Designing a nanobody against a YjjG family nucleotidase

The starting design is a nanobody that sits against helices and an adjoining loop of its target, a noncanonical pyrimidine nucleotidase of the YjjG family from Butyrivibrio. All structures and outcomes here are computed, and none is measured.

Target sequence: MSKYKYLLFDIDDTLINFEKSFHNCAAKVLELGGCEITGRNVRRFKELNDIVWFSSGLEDIYEPYIKENYHRLYHKYVEDSLDKAINEFGLKGNYDDLMTCFNHSLGEEAHVNENAVKVLNILKDKYTLAVATNGLTIIQPYKLTKLPKVFDKIFISEEMNCMKPYPEYFKYITGYFNCQPEECLMIGDSLVNDIGGAGNSGIDSCYYNPGYLKKKAEIQPVYEIHDFVELLDIV

Starting nanobody: QVQLQESGGGLVQAGGSLRLSCKASGIIFRLYDMTWYRQAPGKERELVALIMTNGFVFTVDSVKGRFTISRDNVQNTVYLEMNNLKPEDTAVYYCNAEHDRTDEEYWGQGTQVTVSS

The predicted pose of the binder on its target:
Amino acid sequence: MSKYKYLLFDIDDTLINFEKSFHNCAAKVLELGGCEITGRNVRRFKELNDIVWFSSGLEDIYEPYIKENYHRLYHKYVEDSLDKAINEFGLKGNYDDLMTCFNHSLGEEAHVNENAVKVLNILKDKYTLAVATNGLTIIQPYKLTKLPKVFDKIFISEEMNCMKPYPEYFKYITGYFNCQPEECLMIGDSLVNDIGGAGNSGIDSCYYNPGYLKKKAEIQPVYEIHDFVELLDIV
Amino acid sequence: QVQLQESGGGLVQAGGSLRLSCKASGIIFRLYDMTWYRQAPGKERELVALIMTNGFVFTVDSVKGRFTISRDNVQNTVYLEMNNLKPEDTAVYYCNAEHDRTDEEYWGQGTQVTVSS
């Protein structure tokens, strides 16, 4: 019998495959914008998005400027990504329609982690399940579209005006459930945001690492899994 | 040298099913995005379904839920499972291979699919 009562799940590269979901989104935006849907064009759109993401500075989450401006910079990243795609592919049509498609299609057409779906359906009867996600209120809820309706709450960083890995984010969650940090388990793929963030807040962590990536010495998860079904052996 | 050979087309009643195959030779198949296109008489060639080297799948809305693309990298073959066929699906279906990193592109000769009402 597990000591945990609350299981907190990240979305991107934990419950859904971000790259494949983005490819679906790219195909929808290209189609709406009158551009041919090819593997090359879909792959290029993803590359443009990655260029904008890494130049945004958003991964440097402990930088004071990033902390203070996180959601504004996140909005800019989304806008700049679409702007680069419009310019490179010569996308036609209404900008607001393209932006709405870009914001919603990632989630509405998401590629779900099927083993995560199986595990969530098993765990929902024993645990309170919640989502803990950094991102925007106009984007993140759509990412649950193809997932089972099992989550008690979705904790979106923009809605809370704080983000992982900061303690304020996790304190909001334990306050919401009126629980102790020891009763929670954070499951995610980000060493900094999920594992480090949970650890800094006294919350046990489960590192989802299907790619067998090397850990950083100073960020040690309580558990590590490589296939989502392994979570059943932990909780 | 390089060949894409479609098969599995034919005449079928509305509501029926067909499975198209496209066998590739002369390429390192796992390095190519595979696409099914179709062209009805008097119409432009249109995308039906795409499967990329990393397993990403895209299917156009008009056939979504009815058609499924898949690939077998051991048999060097891409498939199109077509269910609940409609007269509007009548077309020549073409297999396309596009290298995921270069401008290399190859086309098959096409296979006829005819759906009778």

Numbering is sequential along each chain and follows no antibody scheme. The binder's L47, L50, M52, F56 and F58 rest on a surface formed by target H23, N24, A27, I37, G39 and R43. Binder D33 in CDR1 forms a salt bridge with target R43, while E98 and D103 in CDR3 pair with target R40. In the framework, D61 and K64 each meet both like and opposite charges.

Each trial modifies the parent, the best design so far, and its substitutions carry forward only if the variant becomes the new parent. Residues belong to the binder unless marked as the target's.

1. Problem: What does F56V, a smaller side chain in CDR2, do? Solution: Predicted affinity increases greatly, making this the new parent. F56 lies against target H23 and N24, whereas V56 meets target K20 and H23. N54 gains a backbone hydrogen bond to target K20 and M52 reaches target H23, although D61 and K64 lose their salt bridges. The benefit may come from how the surrounding loop settles.

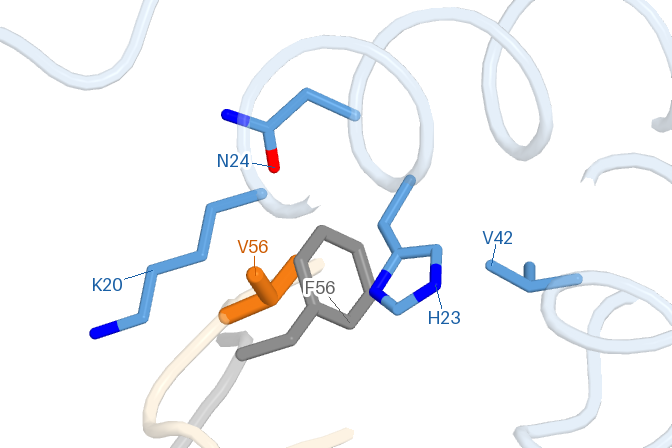
F56V is shown with target K20, H23, N24 and V42, with the old side chain gray, the new one orange and target residues blue. These views use one predicted model apiece and draw its polar contacts as dashes; some don't hold up in repeat predictions, and the text doesn't count them.

2. Problem: How do V57A, F58Y and D100E fare together? Solution: The variant is superior by the score, and all three carry forward. Y58 keeps the ring against target A27 and I37 and adds a hydrogen bond to target E31. The longer E100 forms a salt bridge with target R43, which D100 only grazes. Position 57 stays at the fringe of target N24. Both new polar links plausibly help, but no substitution can be credited alone.

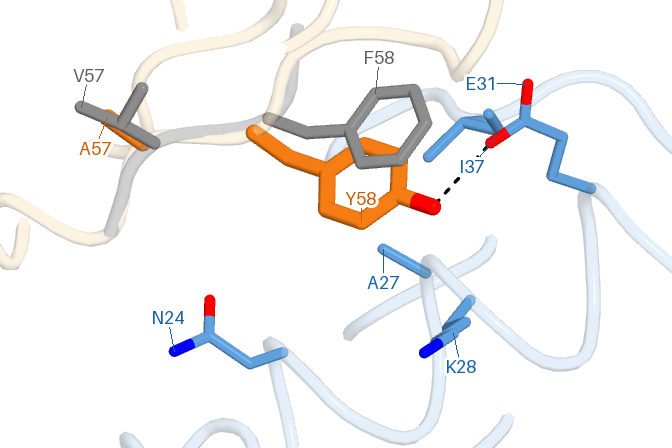
F58Y and V57A appear with target N24, A27, K28, E31 and I37.

3. Problem: What follows when L50F puts a ring in CDR2? Solution: Predicted affinity decreases sharply. L50 fits against target I37, T38 and G39, but F50 retains only I37 of that stretch, and binder Y37 loses its hydrogen bond to target E36. A rigid ring probably fits this surface less well than branched leucine.

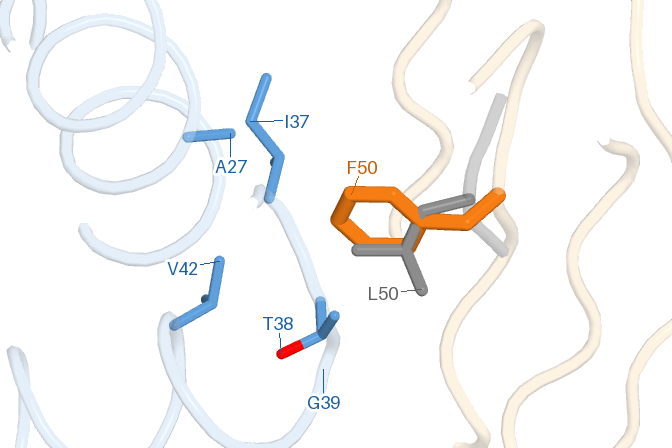
L50F is drawn with target A27, I37, T38, G39 and V42.

4. Problem: And a positive charge there, with L50R? Solution: The predicted effect is strongly negative. The variant cannot be placed reliably on the target, so its contacts are unknown. Burying a long, charged side chain against target I37, T38 and G39 would likely be costly.

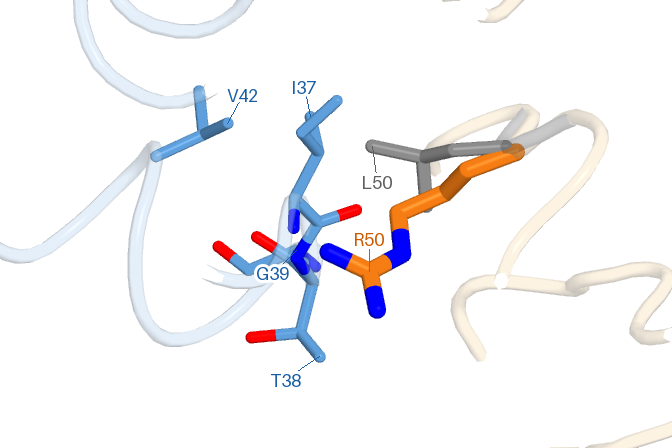
L50R is overlaid on the parent's pose beside target I37, T38, G39 and V42.

5. Problem: What does shortening a CDR2 side chain with N54S bring? Solution: Predicted affinity is about unchanged, and the parent stays. N54 hydrogen-bonds to target H23 and has a backbone hydrogen bond with target K20, while S54 merely brushes that lysine. Those bonds apparently add little net benefit.

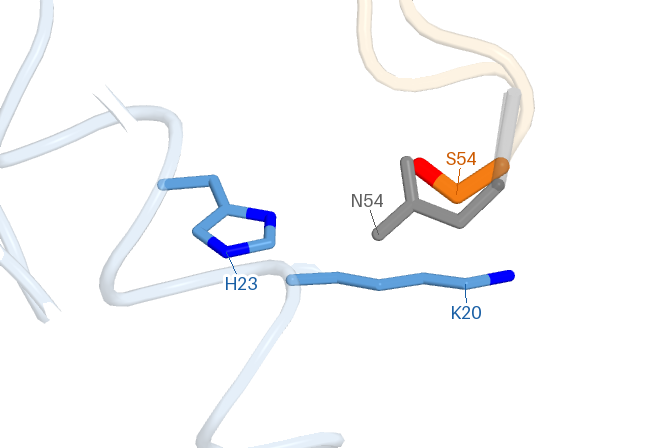
N54S is shown beside target K20 and H23.

6. Problem: What happens with the aromatic substitutions D33W, Y58W and D103Y? Solution: They are predicted to impair binding severely, and no dependable pose emerges. W33 cannot reproduce the salt bridge to target R43, and W58 lacks the tyrosine hydroxyl suited to target E31. D103 has only marginal contact with target R40 in this parent. The individual effects cannot be separated.

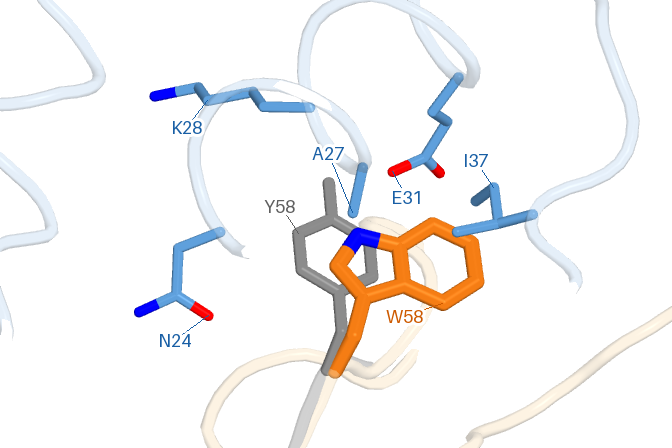
Y58W is overlaid on the parent's pose with target N24, A27, K28, E31 and I37.

7. Problem: How does N54K compare with the parent? Solution: It is inferior by the score. K54 keeps the backbone hydrogen bond to target K20 but loses the packing there and the bond to target H23. Since serine gives up these contacts harmlessly, a likelier cause is lysine's length or its positive charge near target K20.

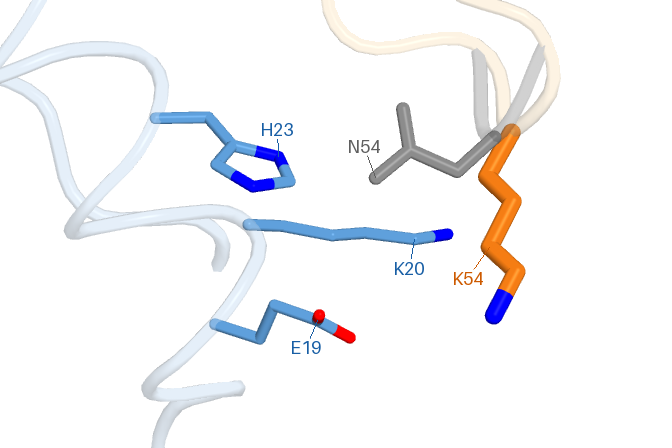
N54K appears with target E19, K20 and H23.

8. Problem: What does a large ring do in V56W? Solution: The predicted effect is neutral, so V56 remains. W56 keeps valine's contacts, extends to target A27 and V42, and hydrogen-bonds to target N24. Losses elsewhere, including the T53 hydrogen bond to target R43, may offset this. Small size alone therefore cannot explain valine's advantage over phenylalanine.

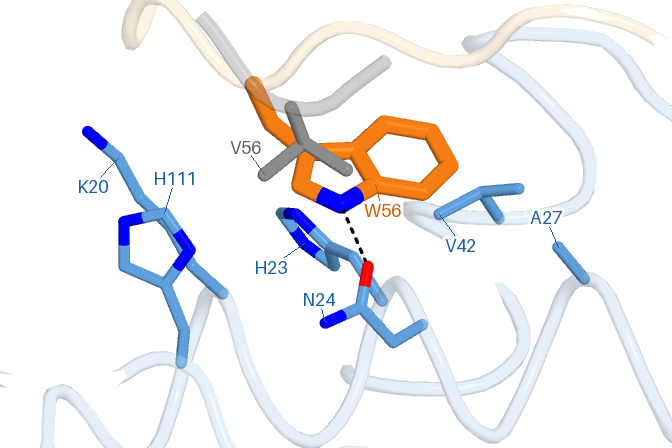
V56W is drawn with target K20, H23, N24, A27, V42 and H111.

9. Problem: What comes of E98Y in CDR3? Solution: Predicted affinity decreases. Y98 still lies along target R40, but a hydrogen bond replaces the salt bridge. E100 also loses its salt bridge to target R43, and T102 its backbone hydrogen bond to target R40. These arginines seem to prefer charged partners.

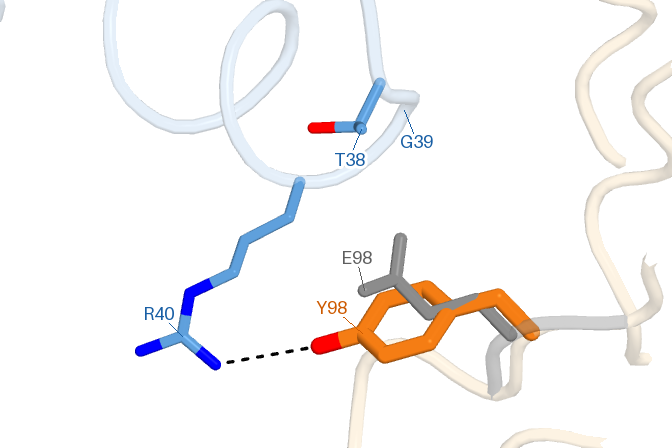
E98Y is shown with target T38, G39 and R40.

10. Problem: How do R101T, T102N and E105R act together? Solution: The variant is level with the parent by the score and is not kept. Position 101 has no lasting contact before or after, N102 preserves the backbone hydrogen bond to target R40, and R105 just reaches target E36. A backbone bond can survive a change of side chain, which may explain the tolerance.

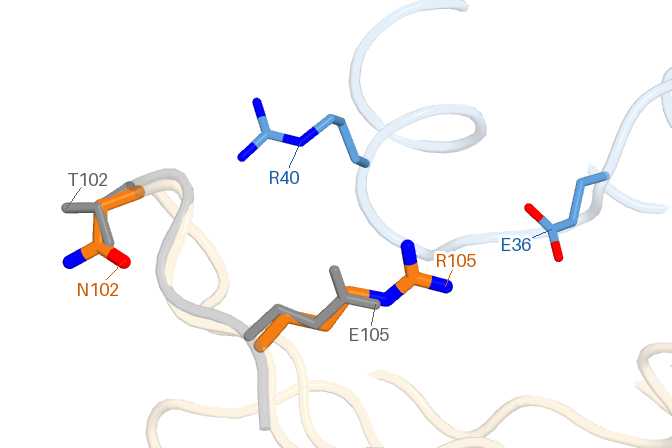
T102N and E105R appear with target E36 and R40.

11. Problem: What about combining L50S, E98S and E100K? Solution: Predicted affinity decreases steeply, with no trustworthy pose to inspect. The substitutions remove the leucine covering target I37 to G39 and the acids at 98 and 100 that pair with target R40 and R43. Lysine could also repel those arginines. Any of these may contribute.

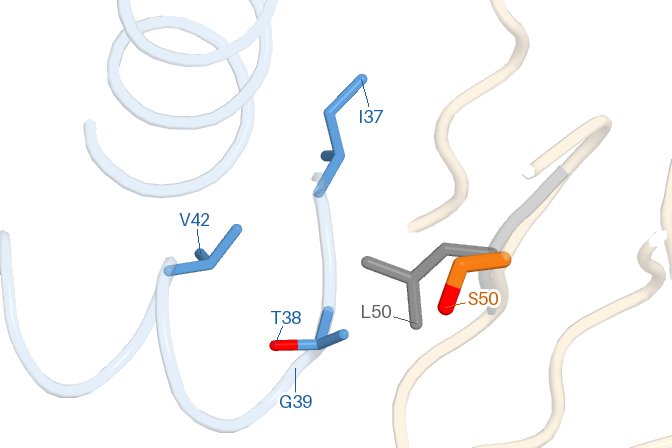
L50S is overlaid on the parent's pose near target I37, T38, G39 and V42.

12. Problem: What does the polar ring of L50H do? Solution: This variant is far inferior by the score, and its placement is uncertain. Together with phenylalanine and arginine, histidine suggests that the target's I37 to G39 stretch needs both leucine's shape and its nonpolar character.

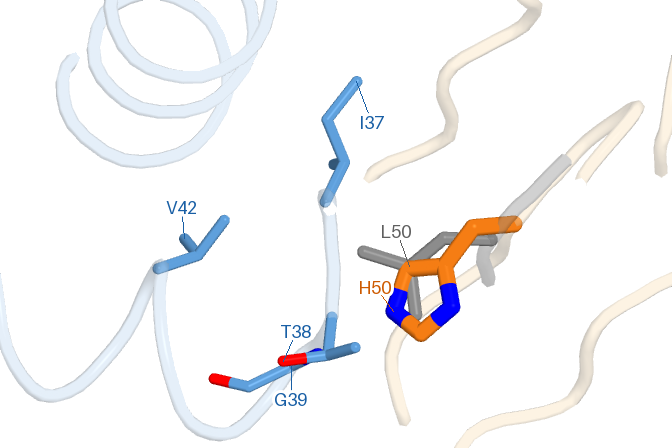
L50H is drawn with target I37, T38, G39 and V42.

13. Problem: What does R101T do alone? Solution: Predicted affinity holds about steady, and R101 is retained. Neither side chain makes a persistent contact with the target, consistent with a position outside the interface.

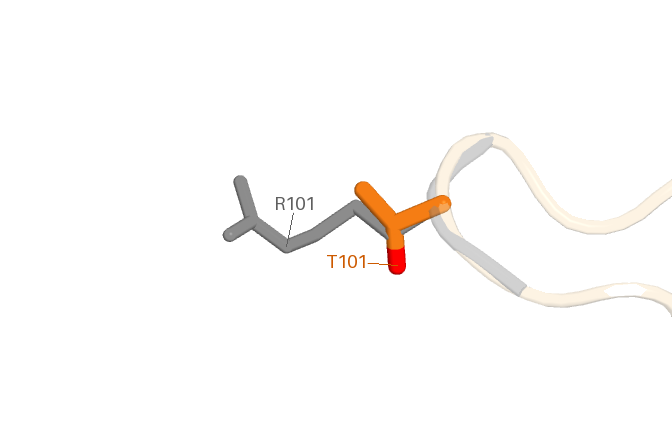
R101T is shown, with no target residue near enough to draw.

14. Problem: How does I28T, a more polar residue in CDR1, fare? Solution: It is predicted to improve binding and gives the new parent. Neither I28 nor T28 engages the target steadily, so the contacts do not explain the gain.

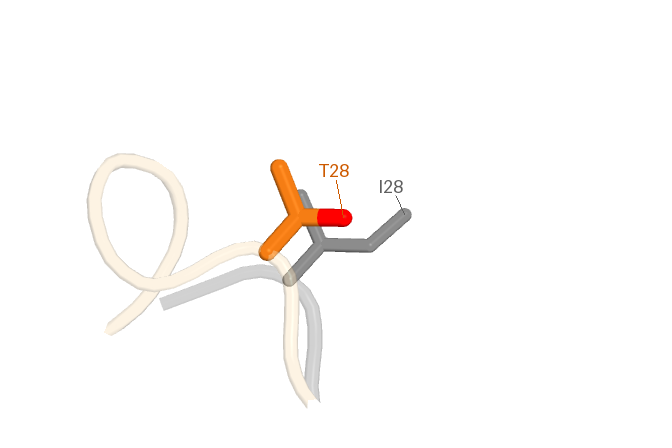
I28T is shown, with no target residue within drawing range.

15. Problem: What follows from D33Y in CDR1? Solution: The predicted effect is large and negative, and the pose is unresolved. Tyrosine removes the charge that pairs with target R43 and adds bulk, either of which could be responsible.

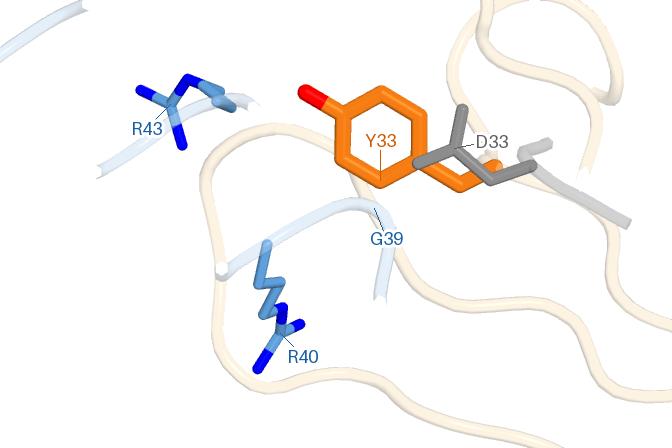
D33Y appears with target G39, R40 and R43.

16. Problem: And a compact, neutral side chain, with D33T? Solution: It too is predicted to impair binding greatly. T33 nestles against target G39, but the salt bridge to target R43 disappears, as does the T53 hydrogen bond to that arginine. Since threonine is close to aspartate in size, lost charge is the likelier common cause.

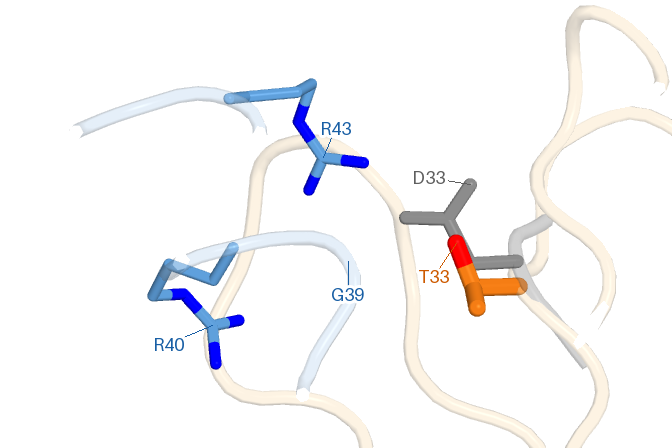
D33T is drawn with target G39, R40 and R43.

17. Problem: What results from D33Q, T59H and E98D together? Solution: Predicted affinity decreases markedly, and no reliable arrangement is found. Q33 lacks the charge for target R43, the shorter D98 may not reach target R40, and H59 replaces a residue that only skims target E31. The result fits the other substitutions at 33 but does not isolate that position.

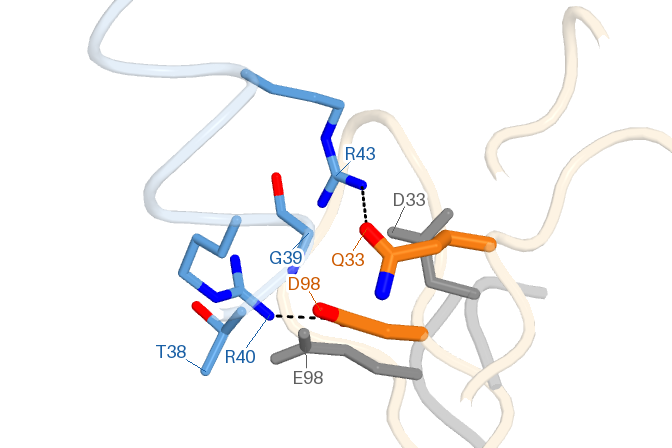
D33Q and E98D are shown with target T38, G39, R40 and R43.

The best design overall comes from trial 14 and carries I28T, F56V, V57A, F58Y and D100E. It is far superior to the start by the score, and its interface is modelled with confidence.

Final nanobody: QVQLQESGGGLVQAGGSLRLSCKASGITFRLYDMTWYRQAPGKERELVALIMTNGVAYTVDSVKGRFTISRDNVQNTVYLEMNNLKPEDTAVYYCNAEHERTDEEYWGQGTQVTVSS

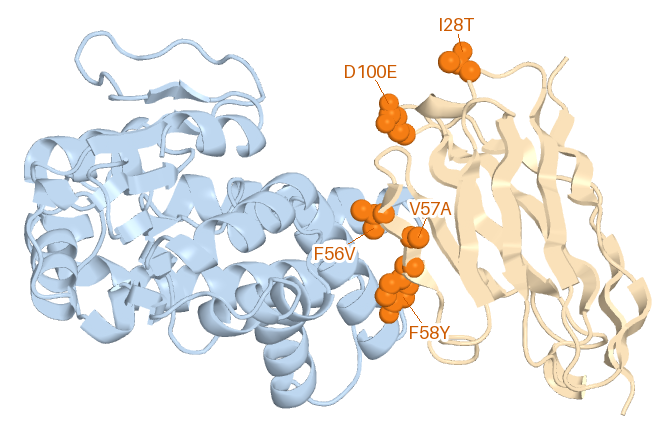
The final complex has the target in pale blue and the binder in pale orange, with side chains that differ from the start as orange spheres.

The predictions favor a binder that meets the target's arginines with acids: D33 and E100 for target R43, and E98, supported by D103, for target R40. The evidence is clearest at 33 and 98. They also favor leucine at 50 against target I37 to G39, with Y37 and L47 covering the neighboring target loop. Y58 offers both a ring for target A27 and I37 and a hydroxyl for target E31, though its benefit, like that of E100, is seen only in combination.

Near target K20 and H23, the predictions prefer valine or tryptophan to phenylalanine at 56, and a small, neutral polar residue at 54. Threonine is favored at 28 for no visible reason, while 101, 102 and 105 tolerate the substitutions tried. They argue against removing the charge at 33 or 98, placing a ring or a positive charge at 50, and putting lysine at 54.